The starting design is an 89-residue minibinder that lays its first helix across a sheet of its target, a copper(I)-binding protein from Nitrosomonadales. All structures and binding effects here are computed, so experiments could show something different.

Target sequence: MRYVIAIIMLFCATQAWAENVVVSDASARATAPGQESATIRLSITSKKEARLVAIVSPVAGAVEIHSMTHDKGVMKMRAIEFLQLPAGKMVKLGTSGNHLMLLNLKNPLKAGDNVPLTITVEFADKRKEKINVNVEVQSLSPSRNEHEHHTH

Starting binder: EEEEEFEFEFPFEGGEDEELLEEVLLQVFEDIKRRRRRRGRRRRRELRREMEAAIPIVLRFYREYKNNDEDFEDFQVRVRRRVRRRLRR

Computed backbone of the complex, before any changes:
Amino acid sequence: MRYVIAIIMLFCATQAWAENVVVSDASARATAPGQESATIRLSITSKKEARLVAIVSPVAGAVEIHSMTHDKGVMKMRAIEFLQLPAGKMVKLGTSGNHLMLLNLKNPLKAGDNVPLTITVEFADKRKEKINVNVEVQSLSPSRNEHEHHTH
Amino acid sequence: EEEEEFEFEFPFEGGEDEELLEEVLLQVFEDIKRRRRRRGRRRRRELRREMEAAIPIVLRFYREYKNNDEDFEDFQVRVRRRVRRRLRR
């Protein structure tokens, strides 16, 4: 009897600590003179089927996801309202044709700054989770080594 | 909703995943949109024409940046200045 109770309590404790959404590899580039928008790179993985329904940041007037695709010499672009997060799949922004953009920046972004984001995810049962992400702003110039790797 | 979608001819010579070019181009497009809002200009046809006119400028300046080992900040300043001048009329 007592051993059965202990097993149940251990099993319940492990389920209570499972996180559904993880954000990783978040970064932004410092803005150039006259630049009023910025692009953020990040990855999102959801354990459950979900969709990203909102992003806000106090540093910008709006945060949007813009899709850019290229096919046979034609570029198509549009702002997308919701981003699908298939269960267990990492979804990358900034490296896969979907770009996370800070619009109408209140101030320039400088290297070493931090950009707070609040991301809202909605699951199939309509329950929502909010994820707070702190994005470090990196130097404006891409590294010479990074540039040379792309040319190789 | 379809008014938010844009389609352009885009002669792309580099690799399929030119993330830096795409980043700069999208930011230039947002600069155009913001300038038009500040000046009270809302017509989508005019916005599309200005965005379309900026594409060859951004592509040419990006190629020069890559080919001439230009400083990235200088390239960004140059391309934005040139786009503003082109759209001044």

The binder's F6, F8 and F10 form backbone hydrogen bonds with target M77, M75 and G73. On its first helix, L25, L26 and F29 cover a methionine-rich patch, while E19 and E23 pair with target arginines. Its third helix rests against the loops around target P33 and L140. Each candidate is made from the parent, the best design so far.

Introduce E to D at position 7 and L to W at position 20, and what you get is a decline in predicted binding. The shorter strand residue still meets target V74 and K76, and the tryptophan on the first helix lies against target R29 and P142, which leucine only grazes. These contacts do not explain the decline.

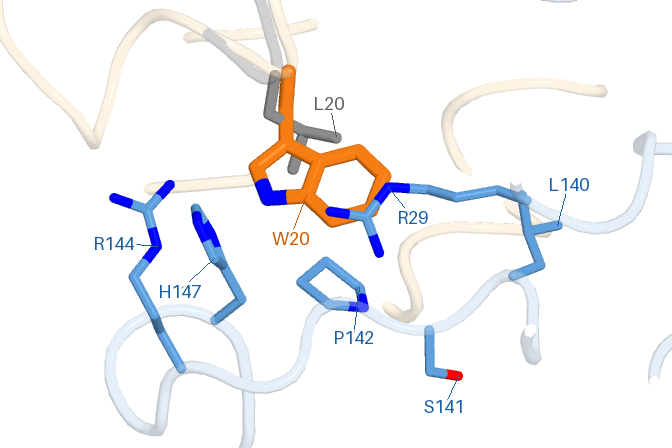
L to W at position 20 near target R29 and P142, with the old side chain gray, the new one orange and target residues blue. The close-ups each come from a single predicted structure, whose polar contacts are dashed; the discussion ignores those that don't recur across predictions.

With E to W at position 19 and F to V at position 29, the modelled hold on the target is far looser. Tryptophan reaches target R29 but gives up the salt bridge to target R41. Valine scarcely reaches target M77, whereas phenylalanine covers both it and M75. Either loss could be costly.

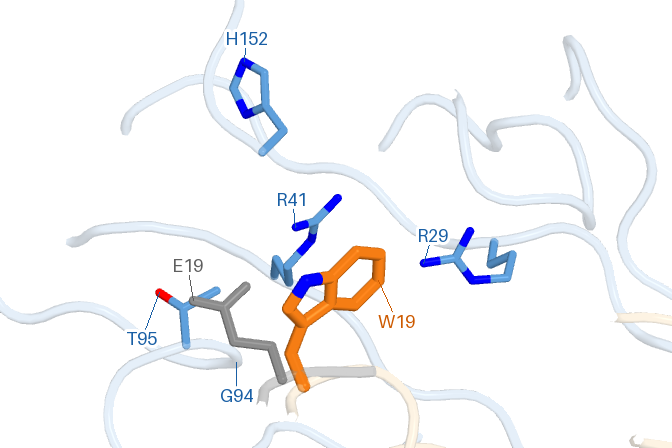
E to W at position 19, with target R29, R41 and T95.

The candidate with E to G at position 22 and Q to E at position 27 is predicted to bind worse than the parent. Binder E27 keeps a hydrogen bond to target Q35, but glycine forfeits those to target H70 and H99. Its flexibility may also weaken the helix.

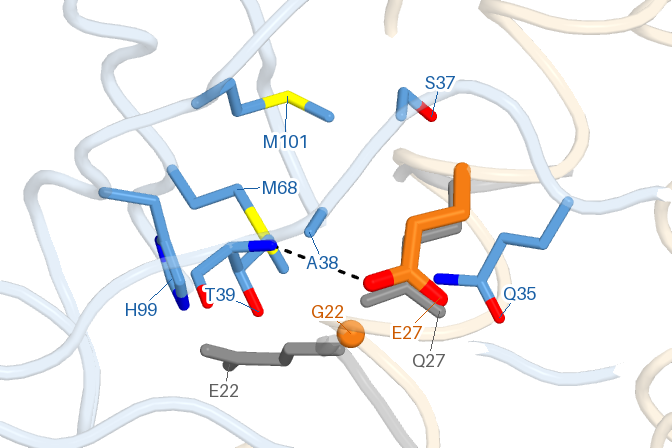
Q to E at position 27 and E to G at position 22, with target Q35, T39, M68 and H99.

Swapped into the parent, F to L at position 29 and R to M at position 37 impair predicted binding. Leucine retains target M77 but loses M75, while position 37 makes no lasting contact in either form. As with valine, a smaller side chain may cover the methionines too poorly.

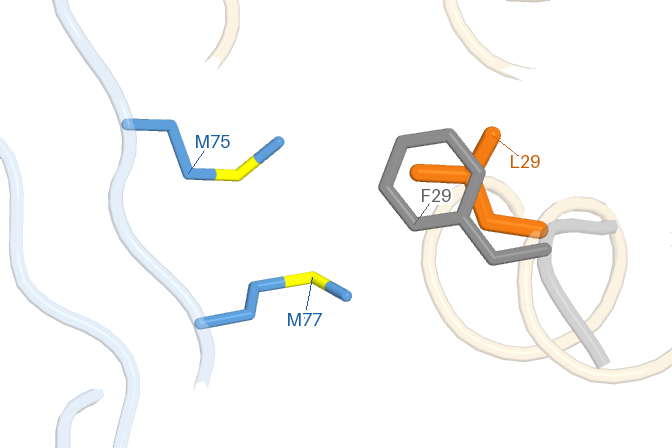
F to L at position 29, beside target M75 and M77.

Between the parent and a candidate with E to R at position 4 and L to I at position 25, neither is clearly the better predicted binder. The loop arginine gains a backbone hydrogen bond with target A79, and position 25 shifts from target M75 to M68, plausibly an even trade of nonpolar contacts. The starting design remains the parent.

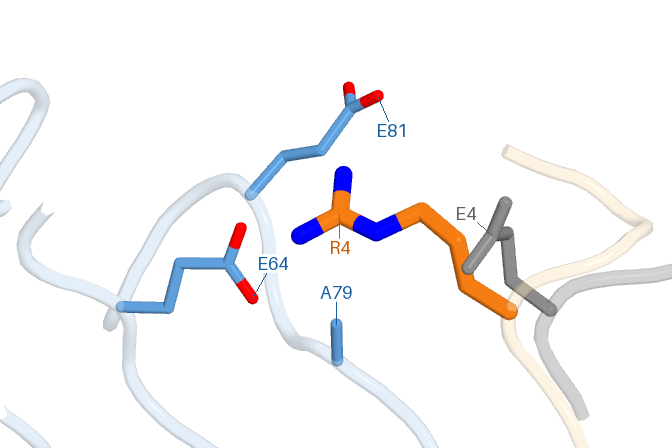
E to R at position 4, with target E64, A79 and E81.

With L to F at position 26 and F to V at position 72 in place, the binder is expected to bind worse. The new ring keeps leucine's neighbours and adds target H66. On the third helix, however, valine loses target S141 and P142 and only brushes L140. That loss may be responsible, although the ring could also fit poorly.

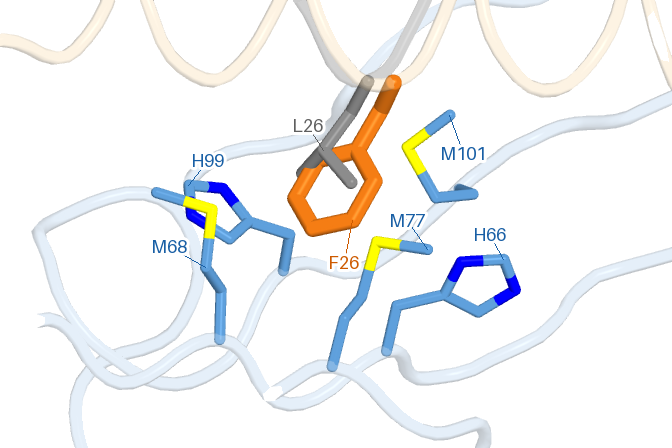
L to F at position 26, among target H66, M68, M77, H99 and M101.

Introduce Q to E at position 27 and F to M at position 72, and predicted binding improves. Glutamate keeps the hydrogen bonds to target Q35 and T39, adds backbone-mediated ones with S37 and T39, and meets A38. A carboxylate is a good acceptor, which may suit this polar stretch. Methionine retains only target L140. Both replacements enter the parent, hinting that glycine was the liability in the earlier pairing with E27.

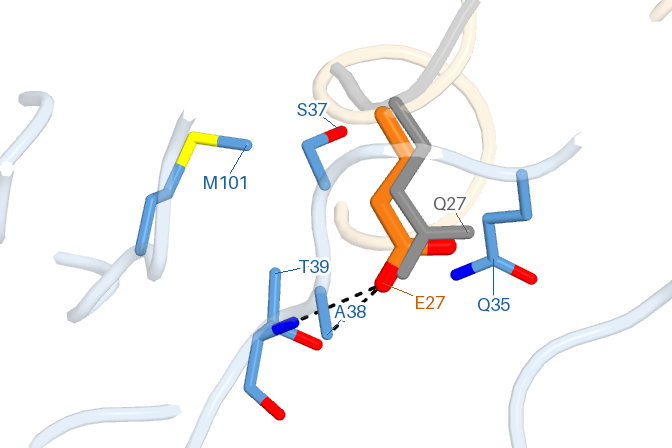
Q to E at position 27, with target Q35, S37, A38 and T39.

After L to I at position 26 and D to T at position 31, the computed hold is much looser. Isoleucine loses target H66 and M77, perhaps because branching near the backbone changes its fit. Threonine drops aspartate's hydrogen bond to the backbone of target E36, so both polar and nonpolar contacts suffer.

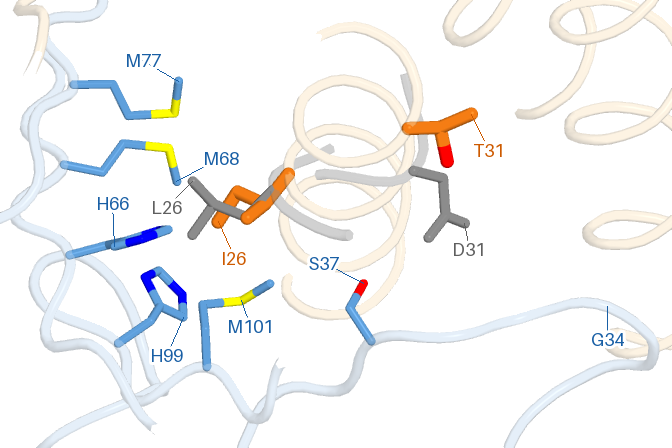
L to I at position 26 and D to T at position 31, with target S37, H66, M77 and M101.

Set against the parent, the candidate with P to D at position 11 and E to D at position 23 is predicted to bind worse. Loop residue D11 just skims target G73. Binder D23 keeps the salt bridges to target R29 and R41 and adds a hydrogen bond to T39, leaving no obvious local cause. Elsewhere, binder R38 loses its salt bridge to target E36, which may contribute.

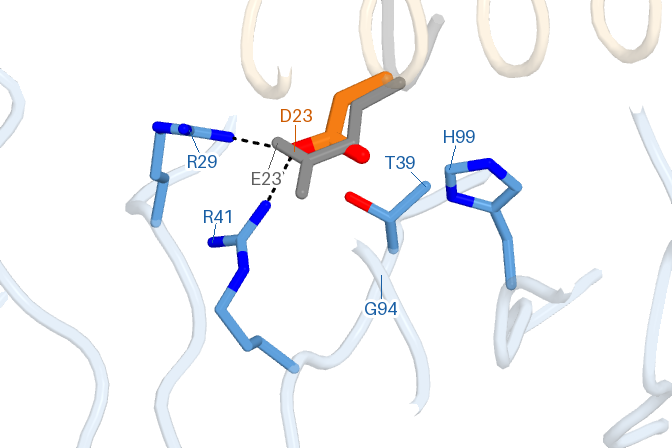
E to D at position 23, with target R29, T39 and R41.

Placed in the parent, E to S at position 22 and R to K at position 34 severely impair modelled binding. Serine still touches target M68 but loses the hydrogen bond to H99. Lysine preserves the salt bridge to target E36 but loses N104. Reach and hydrogen-bonding geometry may matter here beyond charge alone.

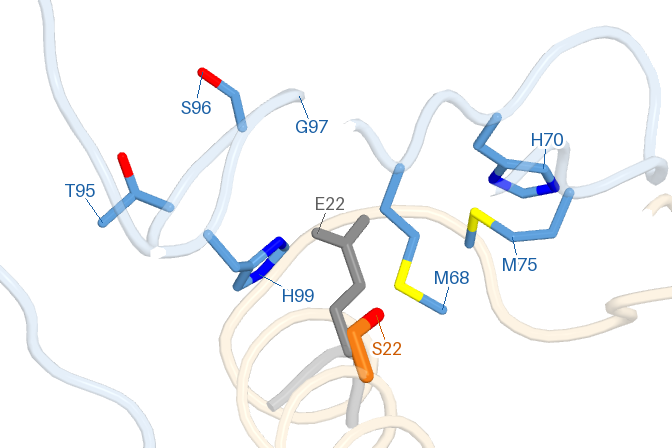
E to S at position 22, with target M68, H70 and H99.

Of the parent and a candidate with M to F at position 72 and V to E at position 77, the better predicted binder is the parent. The restored phenylalanine meets target R29 as well as L140, and glutamate settles against target P33. A charge beside that nonpolar ring may be unfavorable, and binder E73 and Q76 also lose contact with target L140.

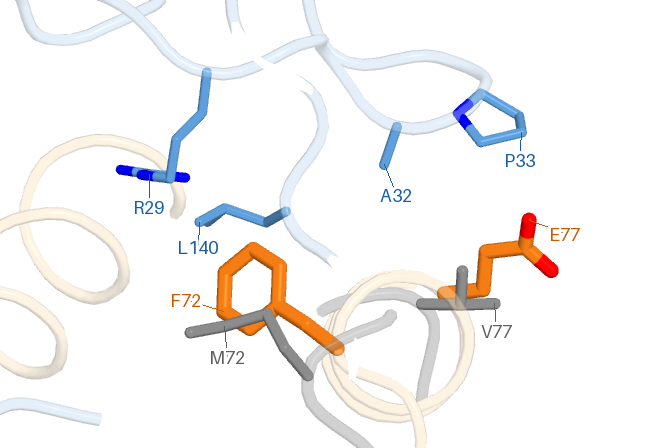
M to F at position 72 and V to E at position 77, with target R29, P33 and L140.

With F to Y at position 10 and E to M at position 30, the binder is expected to bind about the same. Tyrosine reproduces phenylalanine's loop contacts. Methionine keeps target H66, M101 and L103 and adds M77, yet the pair brings no clear gain and is not carried forward.

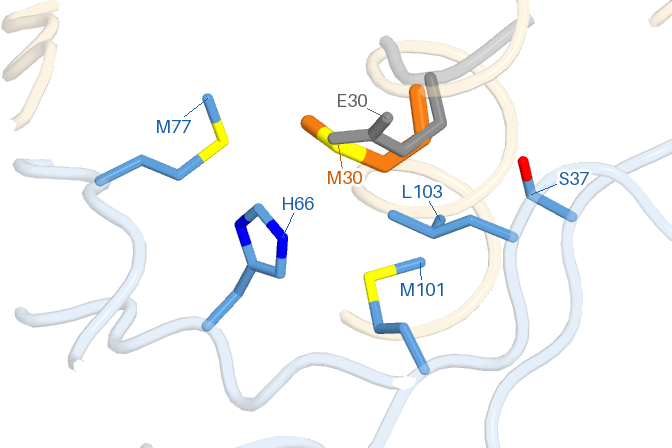
E to M at position 30, with target H66, M77, M101 and L103.

Introduce E to L at position 5 and L to A at position 20, and predicted binding declines. The loop leucine touches target K76 as well as R78, but lacks a negative charge to complement them. Position 20 has only marginal target contact either way, so any cost there may be indirect.

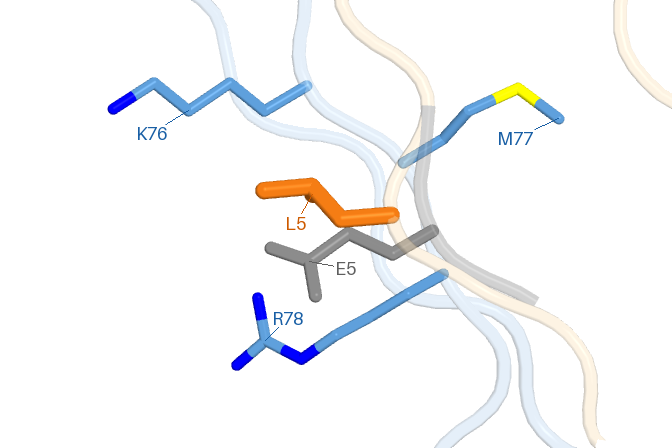
E to L at position 5, beside target K76, M77 and R78.

With F to W at position 6 and E to F at position 30, the modelled hold is tighter. Tryptophan keeps the strand's backbone hydrogen bond to target M77, while binder F8 takes over the packing there. F30 rests against target H66 and L103, losing M101. An aromatic ring may suit this largely nonpolar patch better than a carboxylate, though neither replacement is tested alone. Both join the parent.

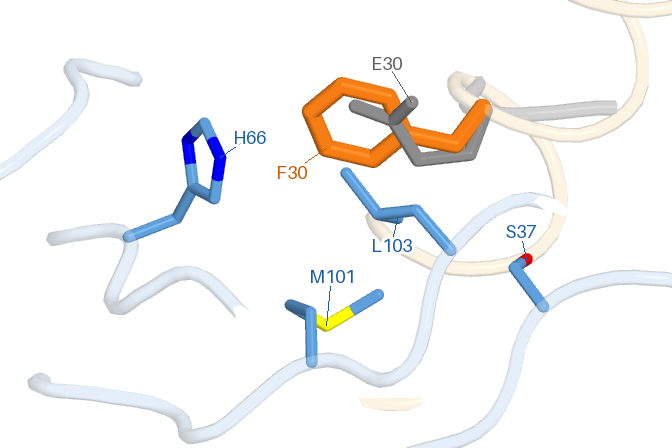
E to F at position 30, with target S37, H66, M101 and L103.

The candidate with E to G at position 4 and F to L at position 30 is predicted to bind far worse than this parent. Leucine retains target L103 but exchanges H66 for M101, suggesting that hydrophobicity alone is not enough. Position 4 remains at the fringe of the interface, though glycine could loosen its loop. Neither replacement is kept.

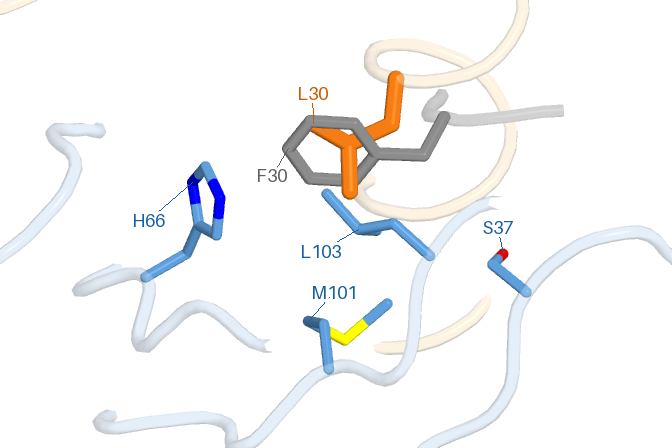
F to L at position 30, with target H66, M101 and L103.

The best design overall carries F to W at position 6, Q to E at position 27, E to F at position 30 and F to M at position 72. It is predicted to bind better than the start, with a confidently modelled interface.

Final binder: EEEEEWEFEFPFEGGEDEELLEEVLLEVFFDIKRRRRRRGRRRRRELRREMEAAIPIVLRFYREYKNNDEDMEDFQVRVRRRVRRRLRR

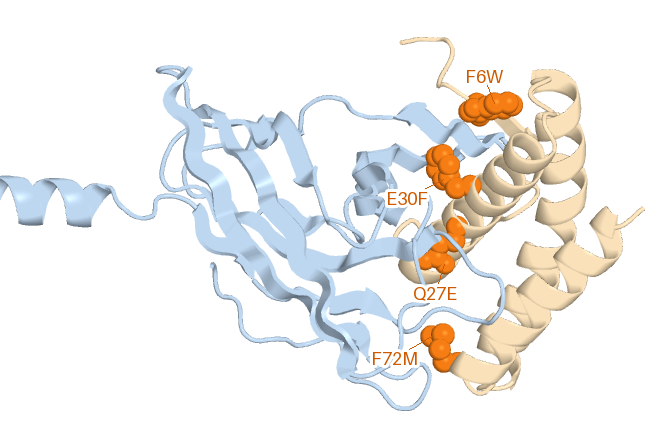
The final complex, with the target pale blue, the binder pale orange and side chains that differ from the start as orange spheres.

For this target, the predictions favor a binder whose positions 6, 8 and 10 pair through the backbone with the target's M77-to-G73 stretch, with aromatic side chains at all three. On the first helix, they favor leucine at 26 and phenylalanine at 29 over the target's methionines, and phenylalanine at 30 against target H66 and L103. Around that core, the preferred design has glutamates at 19 and 23 for the target's arginines, at 22 for target H99 and at 27 for target T39. Binder D31 and R34 engage the loop around target E36, and binder M72 meets target L140.

Because replacements come in pairs, each preference is an inference. Taken together, the predictions argue against shortening or removing those glutamates, shrinking the rings at 29 and 30, or placing beta-branched residues at 26, 31 and 72.